The target is an RNHCP domain-containing protein: MLKPEGVKLSIQCPACKRSSEEYSWTMKTAAMFSIGEDTCPGVLQVMLATLDGEGEYFDGYRMVCPRCHNGVNFDEIQLPAEEEIRAYAEAAGEEYRNLWL

The starting antibody Fv, numbered sequentially along each chain: VH: EVQLLESGGGLVQPGGSLRLSCAASGITFIYHAIDYWVRQAPGKGLEWIGSIIGSGSSKTYYADSAKGRFTISRDNSKNTLYLQMNSLRAEDTAVYYCARAWLTFGKPRYLWGQGTLVTVSS VL: DIQMTQSPSSLSASVGDRVTITCQASESISSYKLAWYQQKPGKAPKLLIYRASTLQSGVPSRFSGSGSGTDFTLTISSLQPEDFATYYCQQGLSVKRKSSTFGGGTKVEIK

The two are predicted to dock like this:
């Protein structure tokens, strides 16, 4: 799966306060939590489910900061603006939006 | 290929207890799912009893009719959902269904068991 | 808790008729949480429609769903004999409301 080109979505870590691209959060999170066979959803998918009113599917989703390596719960981050997330999702494409690792 | 199967139903006296199980097969583990217990009294409609969500710190939710008497739990190592029913009453007589909803590749999947009958009678 | 008021509670119709069943939520809900089920006697509910308007795989195209906010509709465009059943709407689990709710059901009888 290729990194989304030409667009970025930044997420600030609540622990270390540094910001990283959604892609980096997804890759680090999957490296920590995937048990193989596409068992870890990407961070973008969790964001979209939350915006669409289906966040309950991903309740308790944990992420790993690509900079400080702290685990954080999804509900601890400040979500980017909805319009920013949706623009990023459109540019990233359907395969990336539905990525599981 | 994926199935849910309820078990543990039967005849019980008022005031008694019963534990229902819902075993998932055809997939050994689903971290991100919403699990439901739903009952249906004879000749009546579907009634949501409660739900469990969350992969790490499970959260449970109950209908008013179940609060304080029923407890939902899940054993992920056995891929099994449980309903512990205490202080049973005649109005708890129903077929009890389990159901699971989850997202796979951005699309929801829904699965229902066949149901197990609980009869609360003297 | 959200209440789901389903109408009508029962109806009789002929084969070939267009049948419309409504479900009204006591407050606005996400269309993504709204599902429709068919249940025949002695059987578990069968999912027909999810996310208010998306047809489940294997469900005949005569079934359709529509609506948003508080008002949702299940339509059977040309009723068939095998459509004799009871139909339910459901709001899936809402953490905000700490609940899930089914409508009261609509029994469809063939004249």
């Amino acid at each position: 799966m290729l990194k989304p080109e030409g667009v970025k979505l930044s997420i600030q870590c609540p622990a270390c306060k540094r910001s990283s691209e959604e892609y980096s959060w997804t890759m680090k999170t999957a490296a920590m939590f995937s048990i193989g066979e596409d068992t870890c959803p990407g961070v973008l998918q969790v964001m979209l489910a939350t915006l669409d009113g289906e966040g309950e599917y991903f309740d308790g989703y944990r992420m790993v900061c690509p900079r400080c390596h702290n685990g954080v719960n999804f509900d601890e981050i400040q979500l980017p603006a909805e319009e920013e997330i949706r623009a990023y999702a459109e540019a990233a494409g359907e395969e990336y939006r539905n990525l599981w690792l | 290929e994926v199935q849910l199967l309820e078990s543990g139903g039967g005849l019980v006296q008022p005031g008694g207890s019963l534990r229902l199980s819902c075993a998932a097969s055809g997939i050994t583990f689903i971290y991100h799912a919403i699990d439901y217990w739903v009952r249906q009294a004879p000749g009546k409609g579907l009634e949501w009893i409660g739900s469990i969500i969350g992969s790490g710190s499970s959260k449970t939710y109950y209908a008013d009719s179940a609060k304080g008497r029923f407890t939902i739990s899940r054993d992920n190592s056995k891929n099994t959902l449980y309903l512990q029913m205490n202080s049973l009453r005649a109005e708890d007589t129903a077929v009890y269904y389990c159901a699971r909803a989850w997202l796979t590749f951005g699309k929801p999947r829904y699965l229902w068991g066949q149901g197990t009958l609980v009869t609360v009678s003297s | 808790d959200i209440q789901m008021t389903q109408s009508p509670s029962s109806l009789s119709a002929s084969v070939g008729d267009r049948v419309t069943i409504t479900c009204q939520a006591s407050e606005s809900i996400s269309s993504y949480k709204l599902a429709w089920y068919q249940q025949k006697p002695g059987k578990a509910p069968k999912l027909l429609i999810y996310r208010a308007s998306t047809l489940q795989s294997g469900v005949p195209s005569r079934f359709s769903g529509s609506g948003s906010g508080t008002d949702f509709t299940l339509t059977i465009s040309s009723l068939q004999p095998e459509d004799f059943a009871t139909y339910y709407c459901q709001q899936g689990l809402s953490v905000k409301r700490k609940s899930s709710t089914f409508g009261g059901g609509t029994k469809v009888e063939i004249k």

All structures and binding effects here are computed, not measured.

## Mutant 1

Problem: With S to P at VH position 55, S to N at VL 30 and Y to K at VL 32, is predicted binding stronger or weaker than in the starting template?

Solution: Weaker, so the template stays. VH P55 meets target G60, and VL 30's hydrogen bond shifts from the target's D52 backbone to G53. VL K32 touches target D52 and E54, as the tyrosine does, but forms no salt bridge despite its charge.

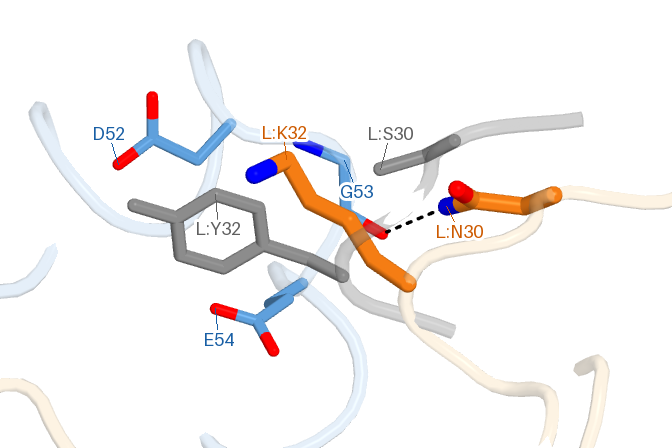
Y to K at VL 32 and S to N at VL 30, old side chains gray and new orange, with target D52, G53 and E54 blue. Throughout, dashed lines are the polar contacts of just the one model drawn; some don't hold up in repeat predictions, and the text doesn't count them.

## Mutant 2

Problem: How is modelled binding affected by I to T at VH 34 and L to G at VL 93?

Solution: Very negatively. The mutant cannot be placed reliably. VH I34 rests against target E56 and Y57, which a smaller, polar threonine may cover poorly; the glycine may also loosen its loop.

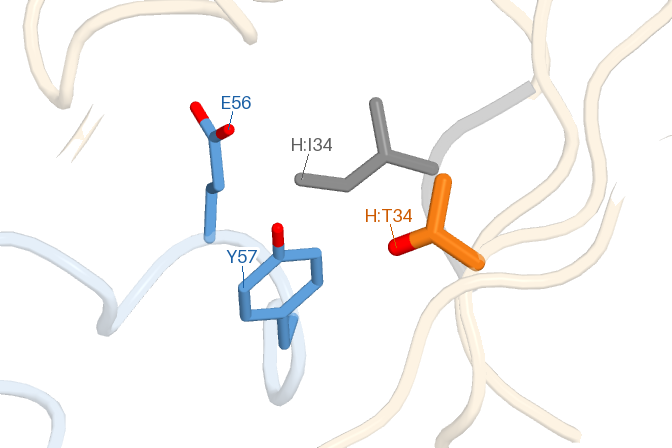
I to T at VH 34, beside target E56 and Y57.

## Mutant 3

Problem: Would VH mutations G to Y at 54, G to L at 106 and P to T at 108 give a firmer predicted grip?

Solution: No, a far looser one, with no dependable binding geometry. The original residues only graze the target, so these glycines and proline may matter mainly for loop shape.

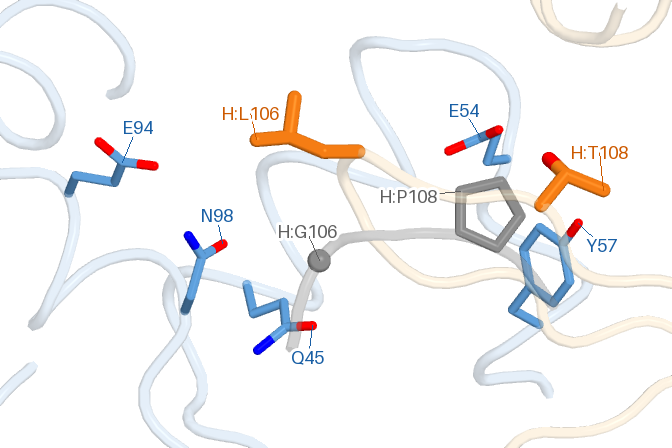
G to L at VH 106 and P to T at VH 108, overlaid on the template's pose near target Q45, Y57 and N98.

## Mutant 4

Problem: Does computed binding go up, down or stay flat after I to V at VH 34 and F to W at VH 105?

Solution: Down. VH V34 keeps target E56 and Y57, VH W105 settles against target N98, and VH S55 gains a backbone hydrogen bond. These contacts do not explain the decline.

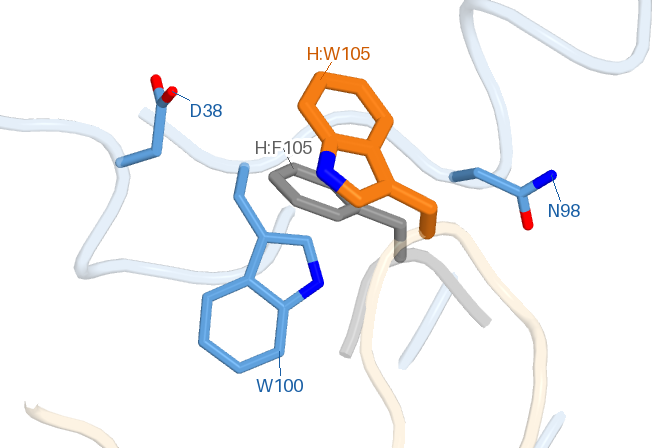
F to W at VH 105, with target D38, N98 and W100.

## Mutant 5

Problem: Do L to P at VH 103 and F to R at VH 105 undermine the template's predicted binding?

Solution: Yes, severely, leaving the complex uncertain. VH L103 lies against the aromatic target residues Y57 and F58. Proline may sacrifice that hydrophobic contact and bend CDR-H3, though the arginine could also contribute.

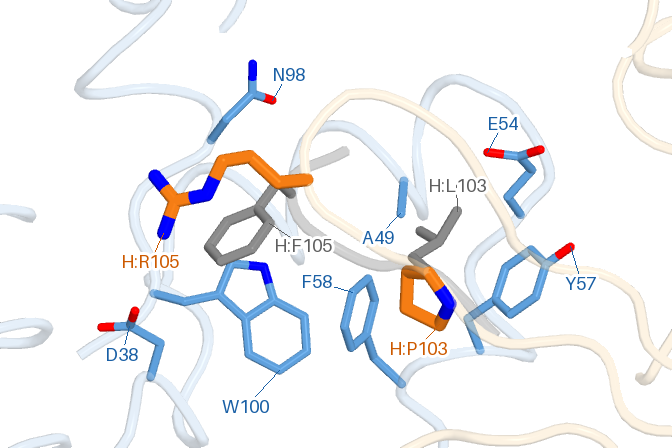
L to P at VH 103 and F to R at VH 105, overlaid on the template's pose near target Y57, F58 and N98.

## Mutant 6

Problem: Do L to Y at VH 103, S to E at VL 30 and R to K at VL 51 leave expected affinity intact?

Solution: No, it drops sharply, and no reliable pose emerges. VL S30 bonds to the backbone of target D52, an acid that might repel glutamate. VL R51's salt bridge to target E54 and VH L103's packing are also at risk.

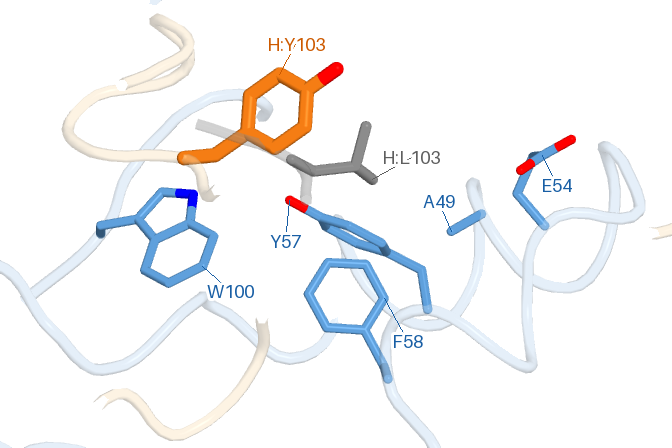
L to Y at VH 103, beside target Y57 and F58.

## Mutant 7

Problem: Do I to L at VH 53 and Y to K at VL 32 make a stronger or weaker predicted binder?

Solution: Weaker. Both positions keep their partners, and VH S57 gains a hydrogen bond to target D59. However, VH A101 loses contact with target Y57, which may outweigh that gain.

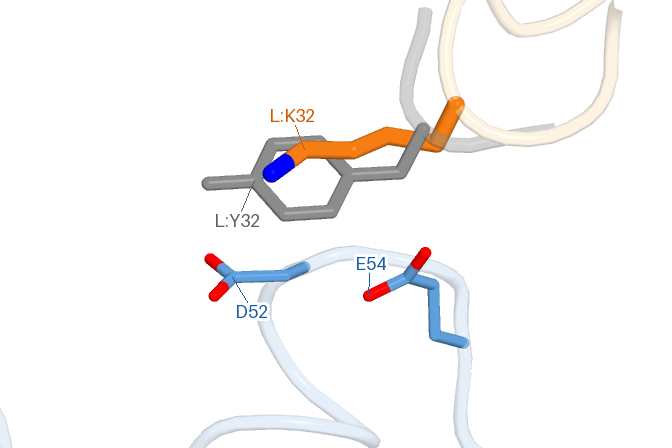
Y to K at VL 32, with target D52 and E54.

## Mutant 8

Problem: How do VH mutations Y to P at 31, A to R at 33 and G to P at 56 affect modelled binding?

Solution: Positively, and this becomes the template. VH 31 gives up target I35, but VH P56 reaches target R62 where glycine has no steady partner, and the backbones of VH S55 and target D59 form a hydrogen bond. Proline may steady CDR-H2, although no mutation is tested alone.

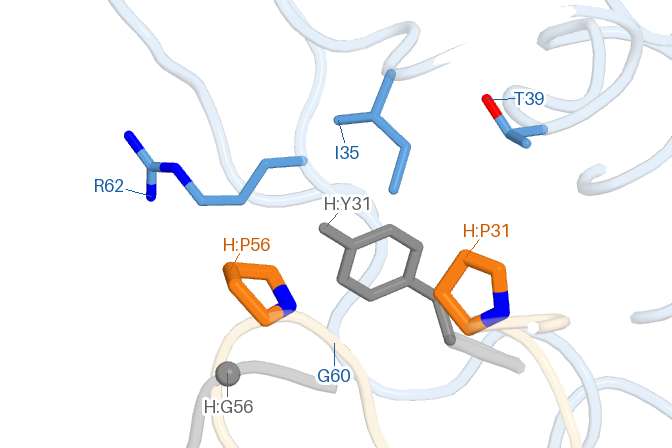
G to P at VH 56 and Y to P at VH 31, with target I35, T39 and R62.

## Mutant 9

Problem: Up, down or flat: where does predicted binding go after VH mutations I to V at 30, P to E at 31 and L to V at 103?

Solution: Down. VH 30 and 31 lose their faint contacts, and the shorter VH V103 keeps target Y57 but misses F58. VH H32 and P56 release target W100 and R62, respectively; new packing by VH F105 apparently cannot compensate.

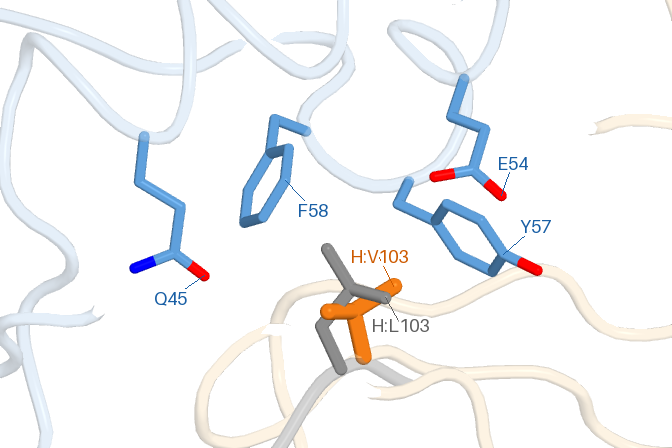
L to V at VH 103, near target Y57 and F58.

## Mutant 10

Problem: Would F to L at VH 29, Y to K at VL 32 and V to Q at VL 95 undermine modelled binding?

Solution: No, they build on it and enter the template. VH L29 closes onto target I35. VL Q95 preserves valine's contacts with target E56 while its longer, polar side chain hydrogen-bonds to D59. VH R33 gains a backbone bond to target Y57. VL K32, which loses packing against target D52, also appears in two losing mutants, so its own value is unclear.

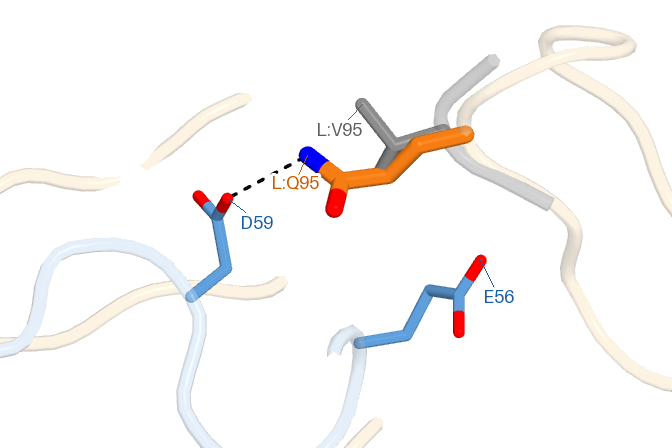
V to Q at VL 95, with target E56 and D59.

## Mutant 11

Problem: Is predicted affinity intact after H to L at VH 32, L to Y at VH 103 and S to R at VL 94?

Solution: No, it falls steeply. VH 32 trades target W100 for Y61, VH Y103 adds target A49 and E54, and VL 94 stays peripheral. The contacts offer no clear cause, but touching more residues evidently need not help.

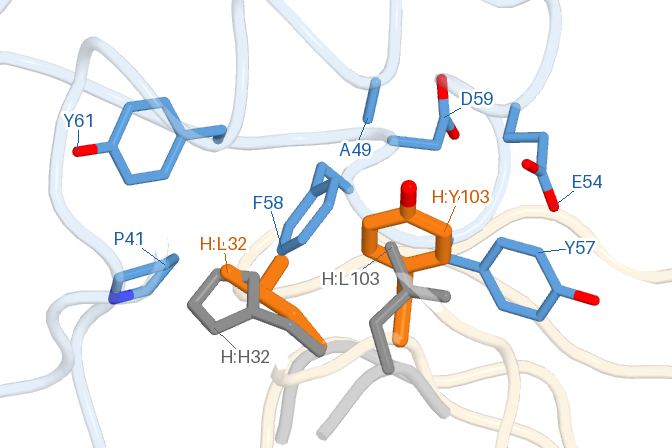
H to L at VH 32 and L to Y at VH 103, with target P41, A49, F58 and Y61.

## Mutant 12

Problem: Is computed binding stronger or weaker with I to V at VH 34, G to S at VH 54 and S to T at VL 94?

Solution: Much weaker. VH S54 gains a hydrogen bond to target D59, but VH R33, VL K33 and VL Q95 lose theirs to target Y57, G53 and E56, respectively. Small substitutions may be shifting the loops out of alignment.

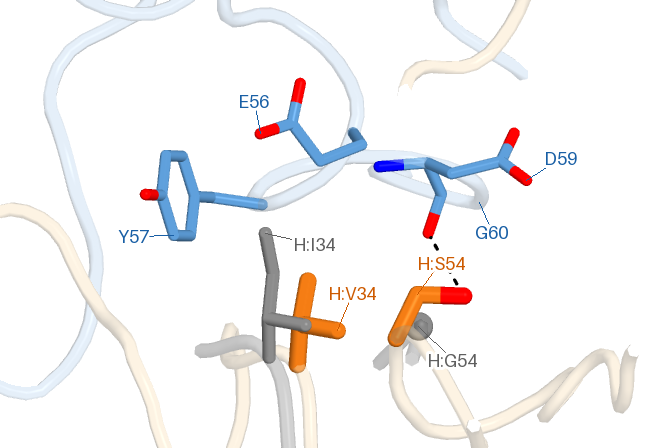
I to V at VH 34 and G to S at VH 54, with target E56, Y57 and D59.

## Mutant 13

Problem: How is predicted binding affected by W to L at VH 102 and K to Y at VL 33?

Solution: Very negatively, with no trustworthy placement. Tyrosine cannot reproduce VL K33's salt bridge to target E56 and may be too bulky there. VH W102 only brushes target Y57 but might support its own loop.

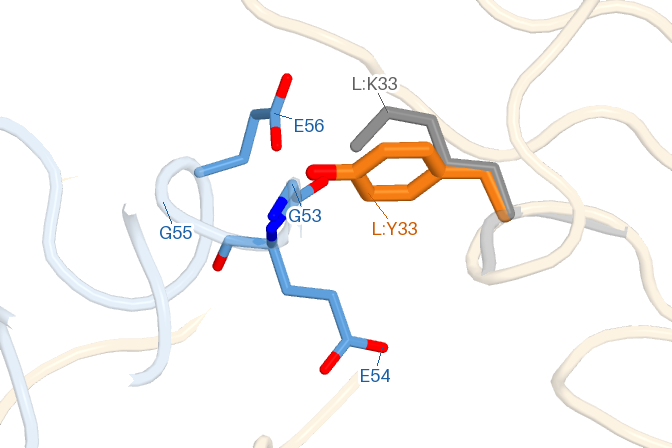
K to Y at VL 33, overlaid on the template's pose near target G53 and E56.

## Mutant 14

Problem: Would R to E at VH 33 and L to M at VH 103 make the modelled hold firmer?

Solution: No, far less firm, and the pose is uncertain. VH R33 bonds to target Y57 through its backbone, yet glutamate there may be repelled by this acidic surface. Flexible methionine may also fit target Y57 and F58 less snugly than leucine.

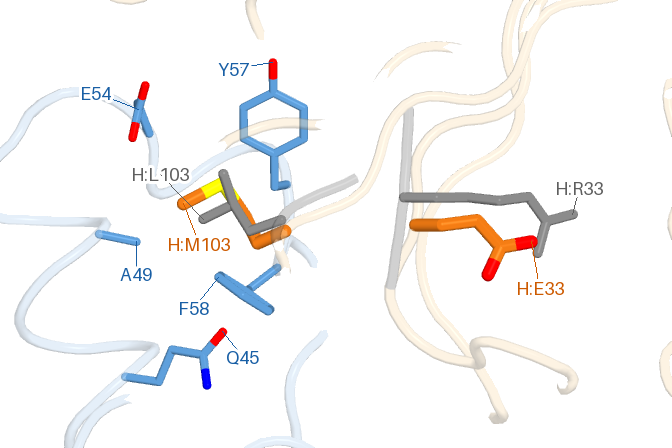
L to M at VH 103 and R to E at VH 33, with target Y57 and F58.

## Mutant 15

Problem: Is expected binding up, down or flat after P to I at VH 108 and K to H at VL 33?

Solution: Up, and both join the template. Hydrophobic VH I108 presses against target Y57, which proline only skims. VL H33 keeps the bond to target G53 and replaces the E56 salt bridge with a hydrogen bond and packing. VH K59's bridge to target D59 and VH R33's backbone bond also go, while VH P31, P56 and F105 gain contacts, suggesting that fit can outweigh charge pairing.

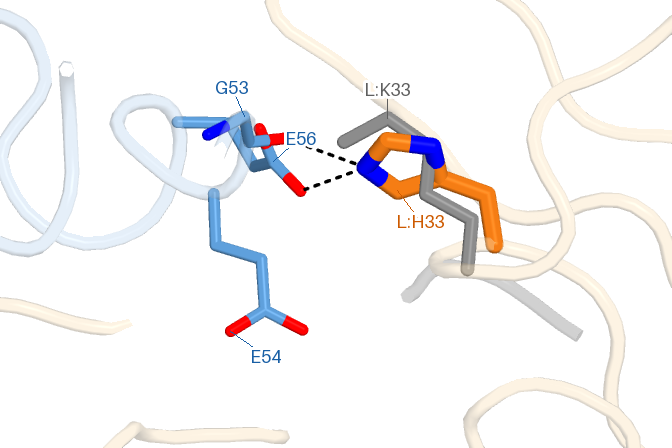
K to H at VL 33, with target G53 and E56.

## Mutant 16

Problem: Do I to R at VH 34 and R to M at VL 51 undermine the template's computed binding?

Solution: Yes, greatly; no convincing complex forms. Arginine may crowd the spot where VH I34 meets target E56 and Y57, and neutral methionine cannot keep VL R51's salt bridge to target E54.

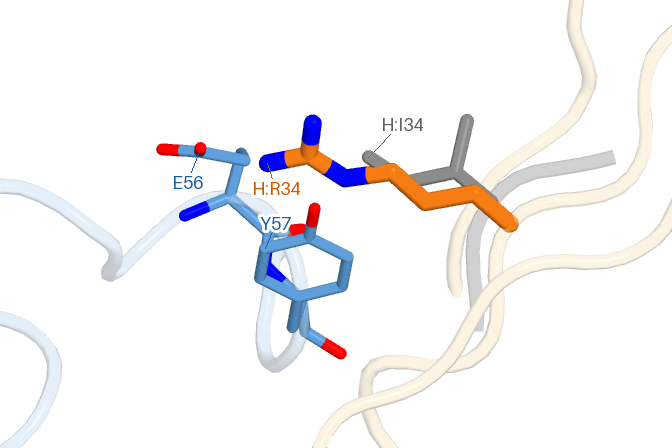
I to R at VH 34, overlaid on the template's pose near target E56 and Y57.

## What the predictions favor

The best design is mutant 15, which also carries the mutations of mutants 8 and 10 and is predicted to bind far better than the start: VH: EVQLLESGGGLVQPGGSLRLSCAASGITLIPHRIDYWVRQAPGKGLEWIGSIIGSPSSKTYYADSAKGRFTISRDNSKNTLYLQMNSLRAEDTAVYYCARAWLTFGKIRYLWGQGTLVTVSS VL: DIQMTQSPSSLSASVGDRVTITCQASESISSKHLAWYQQKPGKAPKLLIYRASTLQSGVPSRFSGSGSGTDFTLTISSLQPEDFATYYCQQGLSQKRKSSTFGGGTKVEIK

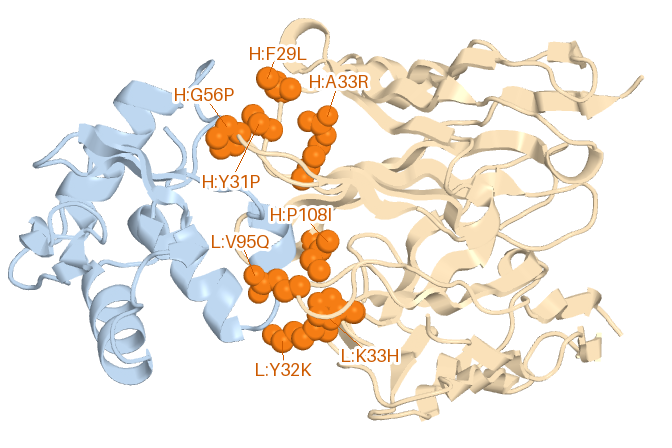
The final complex, target pale blue and binder pale orange, with mutated side chains as orange spheres.

The predictions favor hydrophobic side chains around target Y57, supplied by VH I34, L103 and I108. VH H32 fits against target P41, F58, Y61 and W100, while nonpolar VH L29 and P31 cover target I35, and VH P56 meets target F33, Y61 and R62.

Along the target's acidic stretch from D52 to D59, they favor basic or polar partners: VL K32, H33, R51 and Q95, plus backbone pairing from VH S55.

They disfavor replacing VH I34, G54 or L103, or VL R51, and adding glutamate near the interface. Every such mutant fares worse, though each carries other mutations, so these cautions remain inferences.